# A helical minibinder against a Paniceae ubiquitin-like domain

An exposed phenylalanine sits on a β-strand of this target, a ubiquitin-like domain-containing protein from Paniceae, amid arginines and acidic loop residues. A 63-residue minibinder was modelled against that surface and changed trial by trial. All structures and outcomes here were computed, and none was measured.

Target sequence: MISRTMRATDELQVLMDFYYHTVPVVPHGEGVFCYKGEVLDGGLAPGDYGMASGDRIDFFLEMRPDTFVTVTVRDARGPEVTRTMRMTDAMQDLFEFYFEMTAHVDRGTGRFVFDGKRVKGEHTPEDLGMVNGDKIDFFEDLLAG

Starting binder sequence: SSAKENIARLADYYYSVKGDDPKSVEIRAEANKEMDELLDKMEEEGDNAEFDMEGFEKKYFNQ

Structure prediction before any mutation:
């Protein structure tokens, strides 16, 4: 259970983004948030749905094994970064998550390698033939500093 | 050994050699450099791209 205080006029996307940042096992943007049986629109506010203090929002996600893959990015200096994503998601999404989670690397630097090939942002796990537990190697830029 | 196997071995050296001493930094830098060049060759030549892994290992690990 995750709780967050919101104004009745704050966009619900703020709460949804907070949830995804807090629960990385859930692929970003997946699932639906529901209030009293109604699927919530992130662009609307609690007041648009008549929510009151202490009300409950439910989250639902159907995760079929052949639709998602859990991938780890190896890092030479920091902890490994693990995320679950759709087989059809762009690898760019994983790269951005990695840079967000990694303080010692400048965003957009270095390169990602899987199965002897550079991974491009437009590749998908399906394109690369990835399975659960696969690791992508991150290499920092050559000593240019 | 295939080019994919050599990439994996260079990556292992890159990840396994720890420390900030000059020798460790040099080994990681050279593994990184050689892997980058081999990746480029593989785009043109495929898995048959050649790399002298024995030479690399002798230079840095005296084998």
């Amino acid at each position: 259970m995750i709780s967050r205080t919101m104004r009745a006029t704050d966009e619900l996307q703020v709460l949804m983004d907070f949830y995804y940042h807090t629960v990385p096992v859930v692929p970003h943007g997946e699932g639906v948030f529901c209030y009293k049986g109604e699927v919530l629109d992130g662009g609307l506010a609690p007041g648009d749905y008549g929510m009151a203090s202490g009300d409950r929002i439910d989250f639902f996600l159907e995760m079929r094994p052949d639709t998602f893959v859990t991938v780890t990015v190896r890092d030479a200096r920091g902890p490994e970064v693990t995320r679950t994503m759709r087989m059809t998601d762009a690898m760019q999404d994983l790269f951005e998550f990695y840079f967000e989670m990694t303080a010692h690397v400048d965003r957009g630097t270095g390169r990602f390698v899987f199965d002897g090939k550079r991974v491009k942002g437009e590749h998908t796990p399906e394109d690369l033939g990835m399975v659960n537990g696969d690791k992508i190697d991150f290499f920092e830029d050559l000593l240019a500093g | 050994s295939s080019a994919k196997e050599n990439i994996a071995r260079l990556a292992d050296y890159y990840y396994s050699v720890k420390g900030d001493d000059p020798k460790s930094v040099e080994i990681r830098a050279e593994a990184n450099k050689e892997m980058d060049e081999l990746l480029d060759k593989m785009e043109e030549e495929g898995d048959n791209a050649e790399f002298d892994m024995e030479g690399f290992e002798k230079k840095y690990f005296n084998q």

The starting binder laid two helices across the site. Helix 1 ran from the target's Asp115 and Gly116, over the exposed Phe139, to Ala76. Helix 2 also touched Phe139 and turned acidic side chains toward the target's Arg111 and Arg118. Target residues at this site are all numbered 74 or higher, so lower numbers belong to the binder. Each trial was built on the best design so far, called the reference, and compared with it.

## Charge pairs and the helix 1 aromatic contact

Against the target, K4Q made for a worse predicted binder. The binder's Lys4, early in helix 1, had rested against the target's Asp115 and formed a salt bridge with it. With glutamine there, the complex could not be modelled with confidence. Glutamine is polar but uncharged, so the missing attraction to the aspartate was a likely cause, and Lys4 stayed.

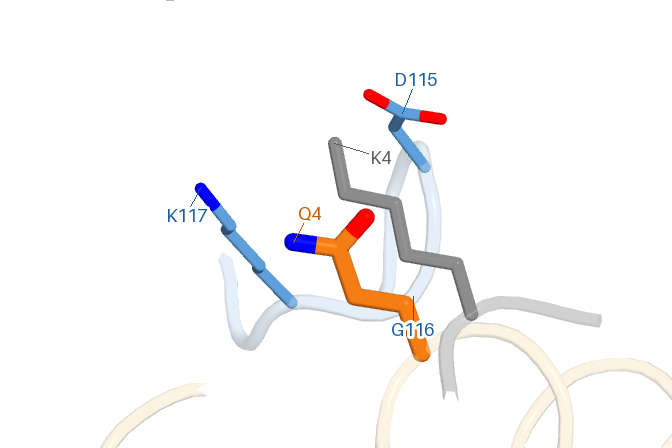
K4Q beside target Asp115, Gly116 and Lys117, with the old side chain gray, the new one orange and target residues blue. These views use one predicted model apiece and draw its polar contacts as dashes; a bond that most other predictions lack is treated as absent in the text.

D36L probably impaired binding. From helix 2, Asp36 had made salt bridges to the target's Arg111 and Arg118, while its backbone hydrogen-bonded to Arg118. The variant had no reliable placement on the target. Leucine resembles aspartate in outline, but would presumably have left those arginines facing hydrocarbon where they had found a countercharge. The change was dropped.

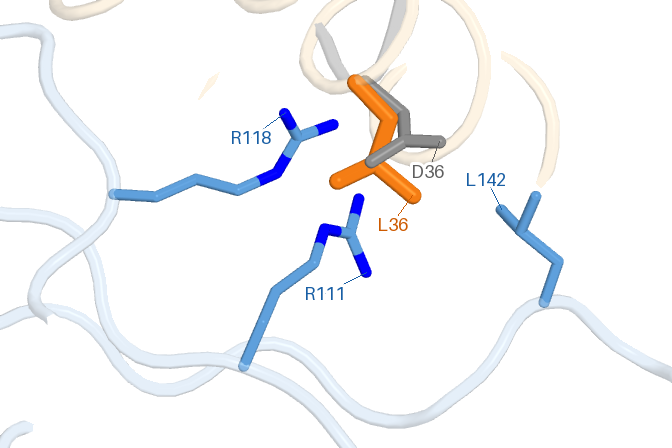
D36L, with the variant laid onto the earlier design's pose, near target Arg111, Arg118 and Leu142.

The Y15P variant's predicted affinity sank below that of the reference. Tyr15 had lain against the target's Arg74, Asp75, Ala76, Asp137 and Phe139, and hydrogen-bonded to the backbone of Arg74 and Phe138. Proline gave no dependable model of the complex. It removes the ring and, lacking an amide hydrogen, tends to disrupt a helix, so either effect could have been responsible. It was not kept.

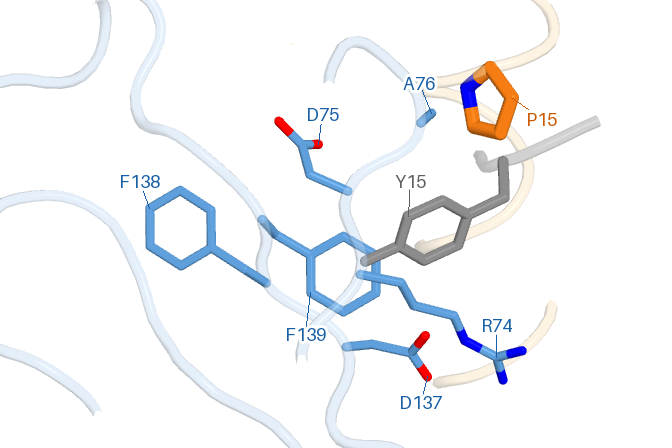
Y15P among target Arg74, Asp75, Ala76, Asp137, Phe138 and Phe139.

## Along helix 2

Given E37K, binding was expected to be essentially unaltered. Neither glutamate nor lysine at this binder position kept up any contact with the target, which probably explains why a charge reversal right next to Asp36 mattered so little. The reference retained Glu37.

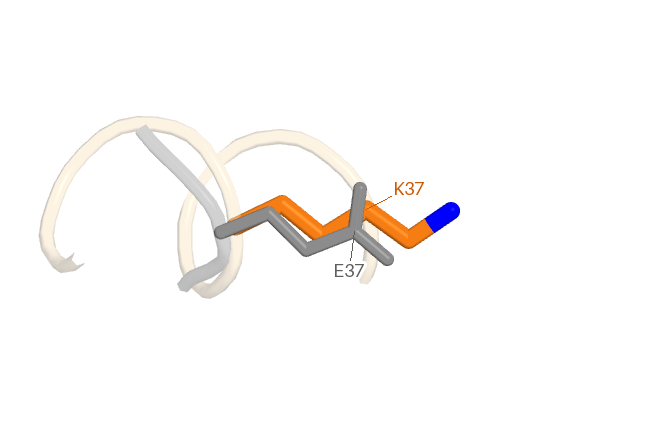
E37K on the binder, with no target residue near enough to be drawn.

Upon L39W, the complex was predicted to form less readily. Leu39 had nestled against the target's Val113, Lys117 and Arg118, whose side chains all offer some aliphatic surface. The tryptophan variant's position on the target was uncertain, and a reasonable inference is that the indole was too bulky for this spot. Leucine remained.

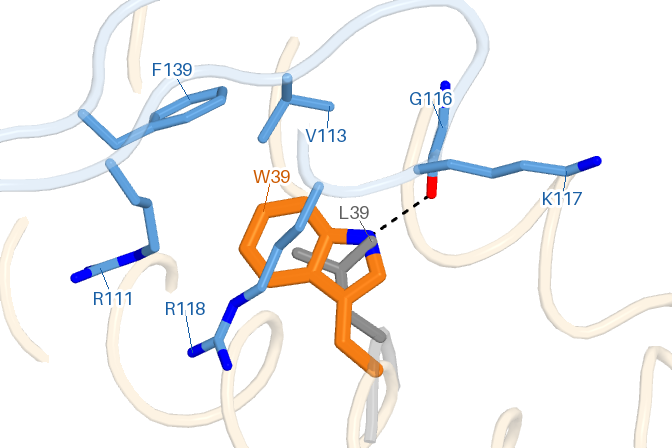
L39W with target Val113, Lys117, Arg118 and their neighbours.

N32Y made for a poorer binder in the prediction. Asn32 had hydrogen-bonded to the target's Arg111 through both side chain and backbone, bonded to the backbone of Glu140, and leaned on Leu142. No trustworthy arrangement emerged with tyrosine, whose hydroxyl probably lies too far out to stand in for a short amide. The change was set aside.

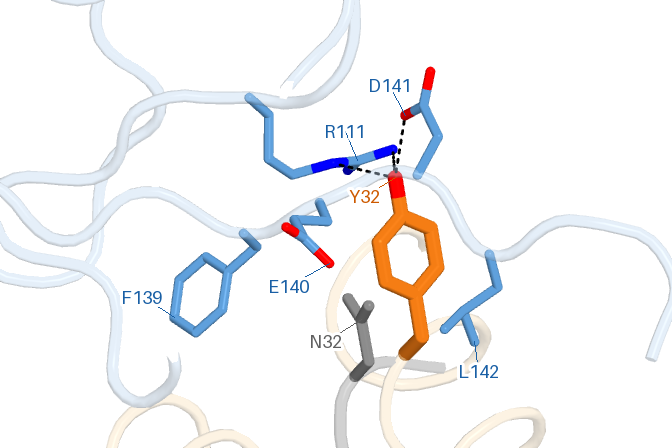
N32Y near target Arg111 and the stretch from Phe139 to Leu142.

N32W probably weakened binding as well. The same bonds to the target's Arg111 and Glu140 were at stake, and again the binder could not be placed with confidence. Taken with the tyrosine trial, this suggested that a large ring is a poor substitute for a compact group that both donates and accepts hydrogen bonds. The starting design was still the reference.

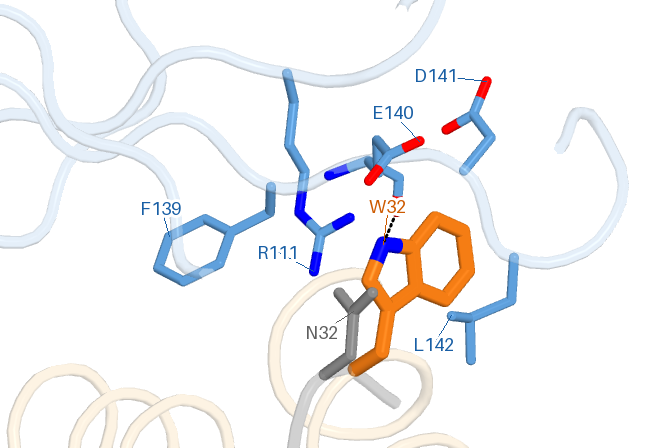
N32W beside target Arg111, Phe139, Glu140, Asp141 and Leu142.

## The inner face of helix 1

The computed affinity of the Y15F variant rose above that of the reference. Phe15 kept the ring's packing against the target's Arg74, Asp75, Ala76, Asp137 and Phe139, but gave up the hydrogen bonds to the backbone of Arg74 and Phe138. A hydroxyl must shed water to enter an interface, and those bonds may not have repaid that cost. The contacts alone did not explain the gain, but they suggested that the ring was the useful part. Y15F was carried forward as the new reference.

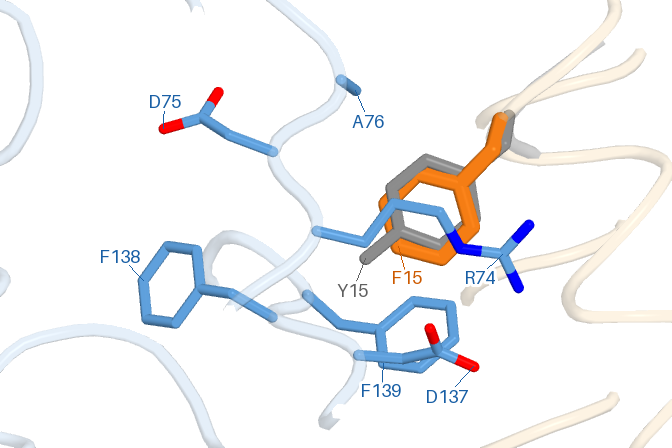
Y15F against target Arg74 to Ala76 and Asp137 to Phe139.

With I7Y, the expectation was diminished binding. Ile7 had sat against the target's Gly116, and tyrosine extended that contact to Val113 and Phe139. Touching more of the target thus brought no benefit, and the contacts left the loss unexplained. Fitting a large ring with a polar tip may have carried its own cost. Ile7 was retained.

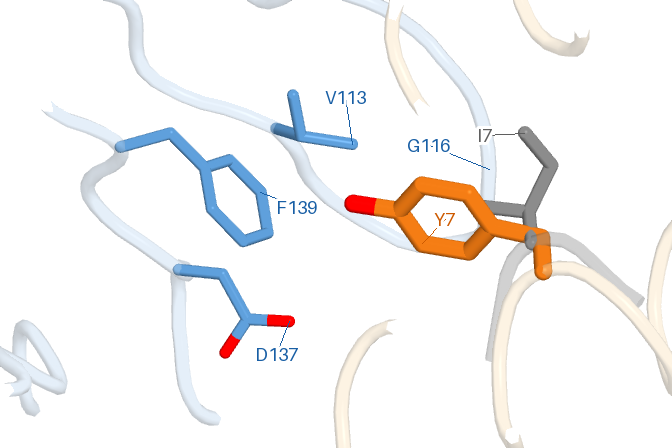
I7Y with target Val113, Gly116, Asp137 and Phe139.

## Around the target's Arg118 and Ala76

After E43Q, the modelled complex formed less readily. The binder's Glu43 had made a salt bridge with the target's Arg118, whereas glutamine only grazed it. Since the two side chains are almost the same size, the charge was probably what counted, even with Asp36 and Asp40 already serving that arginine. Glu43 stayed.

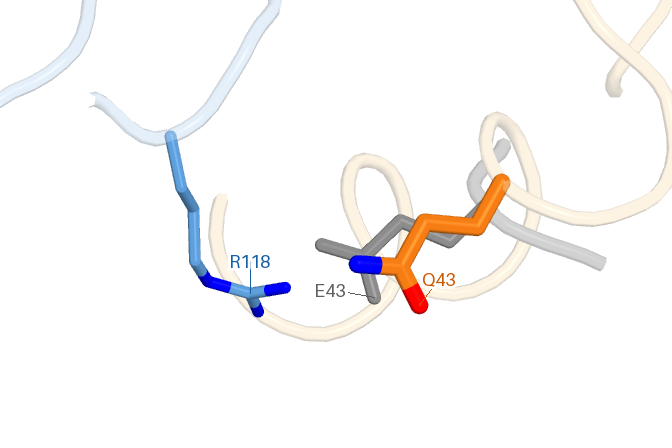
E43Q next to target Arg118.

The paired change D36E/L39W made for a far worse predicted binder. In the reference, Asp36 bridged the target's Arg111 and Arg118 and also touched Leu142, while Leu39 covered Val113, Lys117 and Arg118. The variant yielded no convincing complex and was discarded. Tryptophan had already been unfavorable alone, and the longer glutamate may have misplaced its charge as well, but this trial could not separate their shares.

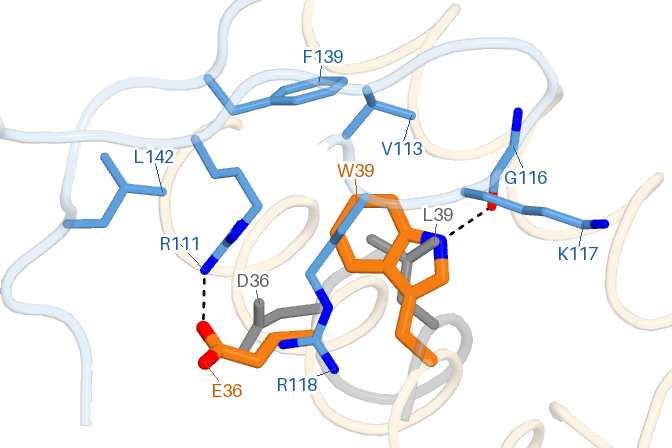
D36E/L39W with target residues including Arg111, Val113, Arg118 and Leu142.

K18M was predicted to impair binding. Lys18, in the loop after helix 1, had donated a hydrogen bond to the backbone of the target's Ala76. Methionine has similar reach but no equivalent donor, and it made no lasting contact. The lysine seemed to help tether this edge of the interface, and it was kept.

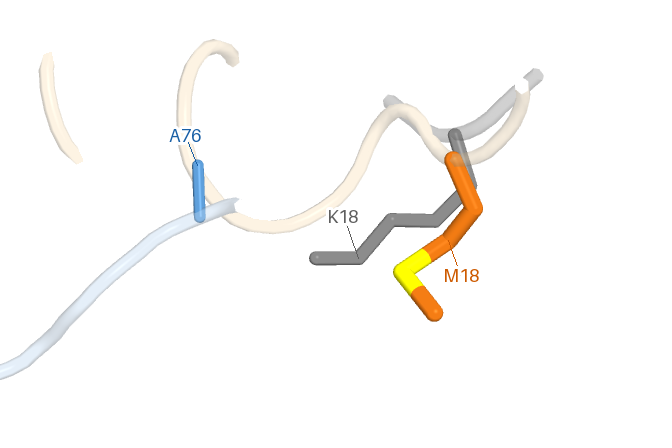
K18M beside target Ala76.

## Packing on and around the target's Phe139

The predicted affinity of A29Q/L39I climbed above that of the reference. Ala29 had made no consistent contact, while Gln29 brushed the target's Leu142 and Leu143. Ile39 held on to Val113 and Arg118 but lost leucine's contact with Lys117. Elsewhere, the binder's Met42 settled onto Gly116 and Asp36 left Leu142, hinting at a small adjustment of helix 2. Neither change was tried alone, so the credit belonged to the pair, and both entered the reference.

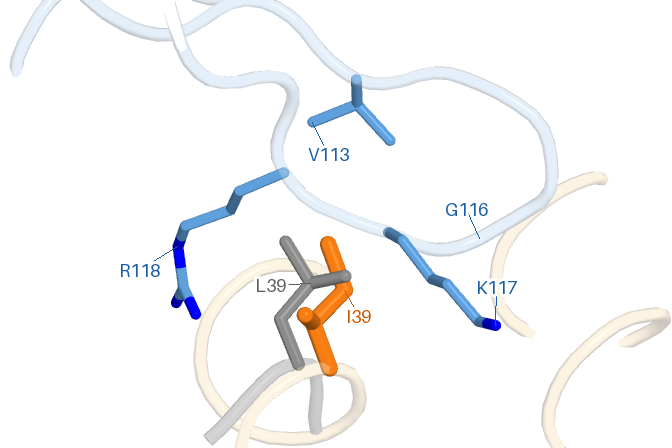
L39I with target Val113, Gly116, Lys117 and Arg118.

Given F15W, binding was expected to be greatly diminished. Phe15 had fitted between the target's Arg74 to Ala76 segment and the strand bearing Asp137 and Phe139. With tryptophan, no binding geometry was well defined. A site that had accepted tyrosine and preferred phenylalanine apparently had too little room for a fused ring, so Phe15 remained.

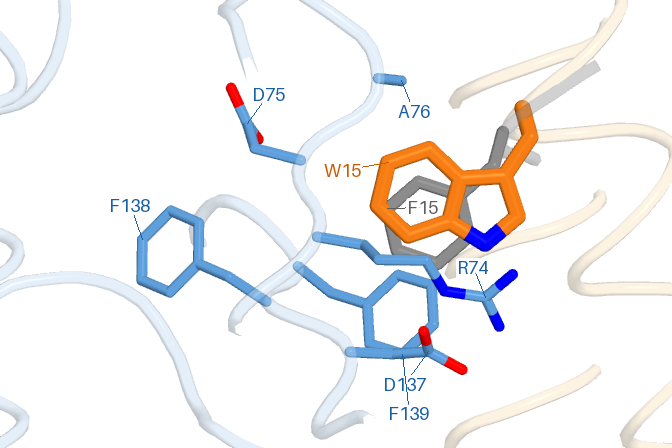
F15W among target Arg74, Asp75, Ala76, Asp137, Phe138 and Phe139.

Upon A11L, the complex was computed to form much less readily. Ala11 had lain directly against the target's Phe139, and the leucine variant could not be reliably positioned. Where a methyl group already reaches the partner, the helix passes close, and a longer side chain would probably push the surfaces apart. Alanine was kept.

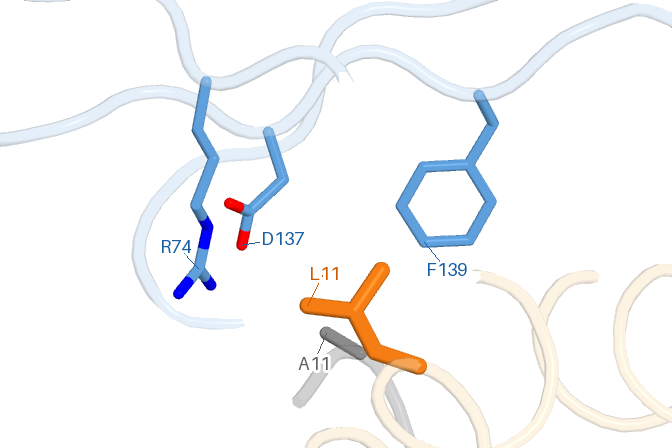
A11L facing target Arg74, Asp137 and Phe139.

Against the target, M35I made for a better predicted binder. Methionine and isoleucine both rested on the target's Phe139 from helix 2. Nearby, the binder's Asp36 regained Leu142, and Asn32 lost a contact it had by then made with Phe139. These shifts gave no clear reason for the gain, though the stiffer isoleucine may supply similar packing while giving up less freedom on binding. M35I joined the reference.

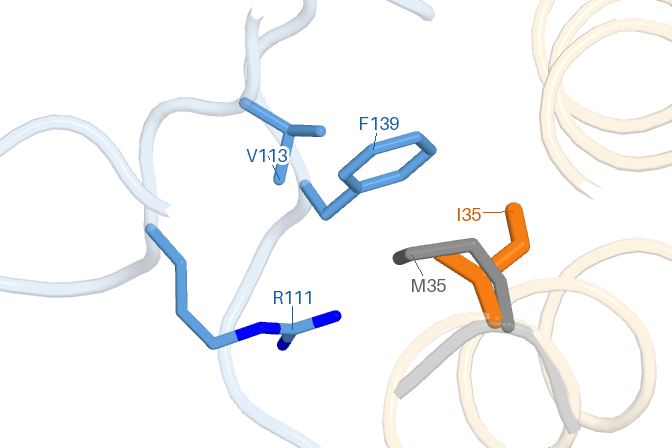
M35I with target Arg111, Val113 and Phe139.

## The flanking loops

I7K probably impaired binding severely. Ile7 had covered the target's Gly116, where the absence of a side chain leaves the backbone accessible. The lysine variant found no convincing fit, despite aspartates nearby on the target. Together with I7Y, this suggested a preference for a moderately sized, nonpolar side chain, with a partly buried charge especially costly. The reference was unchanged.

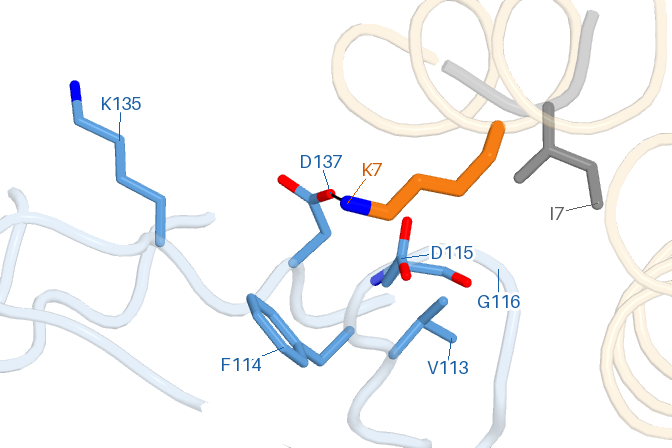
I7K near target Val113 to Gly116, Lys135 and Asp137.

The K33E variant's modelled affinity stayed about level with the reference. Lys33 on helix 2 had only skimmed the target's Leu142, and glutamate lay more fully against it. Leucine has no charge to pair with, which may be why the sign mattered little. The change was not adopted.

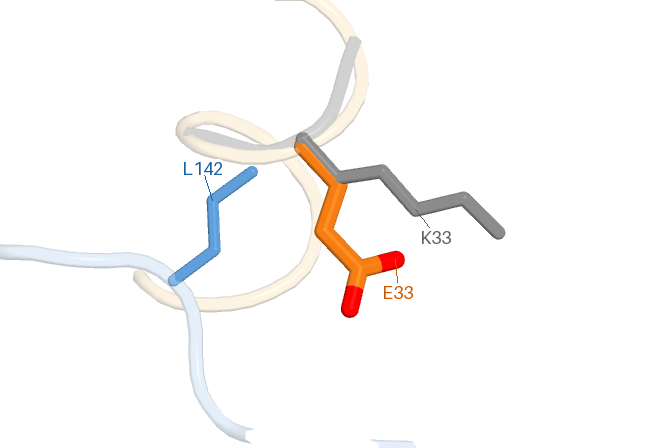
K33E beside target Leu142.

With Q29N, binding was expected to be much the same. Gln29 had by this point come to rest against the target's Leu143, and the shorter asparagine only just reached it. The closeness of this peripheral contact seemed to count for little, and Gln29 stayed.

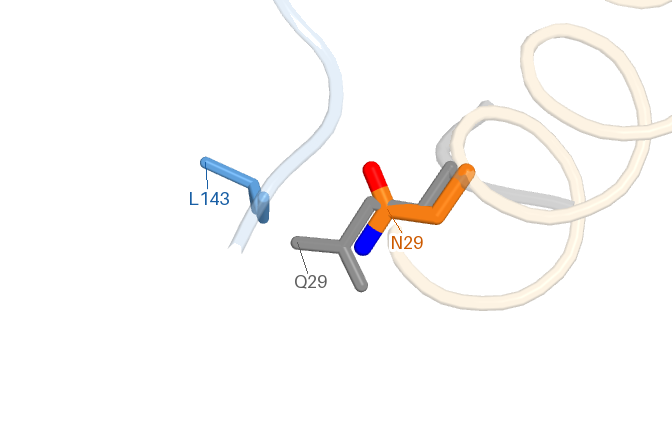
Q29N beside target Leu143.

## The interface as a whole

The best design overall was Y15F/A29Q/M35I/L39I, which was predicted to bind far better than the starting design.

Final binder sequence: SSAKENIARLADYYFSVKGDDPKSVEIRQEANKEIDELIDKMEEEGDNAEFDMEGFEKKYFNQ

Its interface was modelled with confidence. It retained the original salt bridges and added one between the binder's Asp12 and the target's Arg74, although position 12 was never changed.

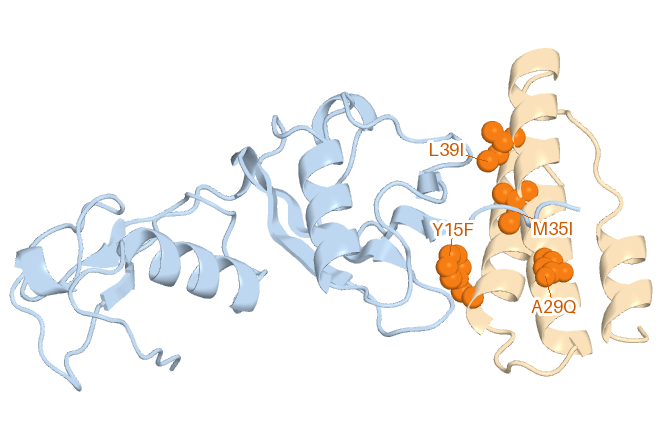
The final complex, with the target pale blue, the binder pale orange and side chains that differ from the start as orange spheres.

For this target, the predictions favor closely fitted nonpolar packing around Phe139, Val113 and Gly116. On the binder, that means phenylalanine at 15, a small alanine at 11, and aliphatic side chains at 7, 35 and 39. Isoleucine served at all three, though at 39 it was tested only alongside Gln29.

Around that core, they favor matched charges and well-placed hydrogen bonds. The binder's Lys4 meets the target's Asp115, Lys18 reaches the Ala76 backbone, and a short amide at 32 links Arg111 to the Glu140 backbone. Acids at binder positions 36 and 43, with the untested Asp40, answer the patch formed by Arg111 and Arg118. Binder positions 33 and 37 tolerated charge reversal, and 29 accepted a shorter amide.

The predictions argue against neutralizing the binder's charges at 4, 18, 36 or 43, placing lysine at 7, or putting proline at 15. They also disfavor added bulk where the surfaces already meet: tyrosine at 7, leucine at 11, large aromatics at 32, and tryptophan at 15 or 39.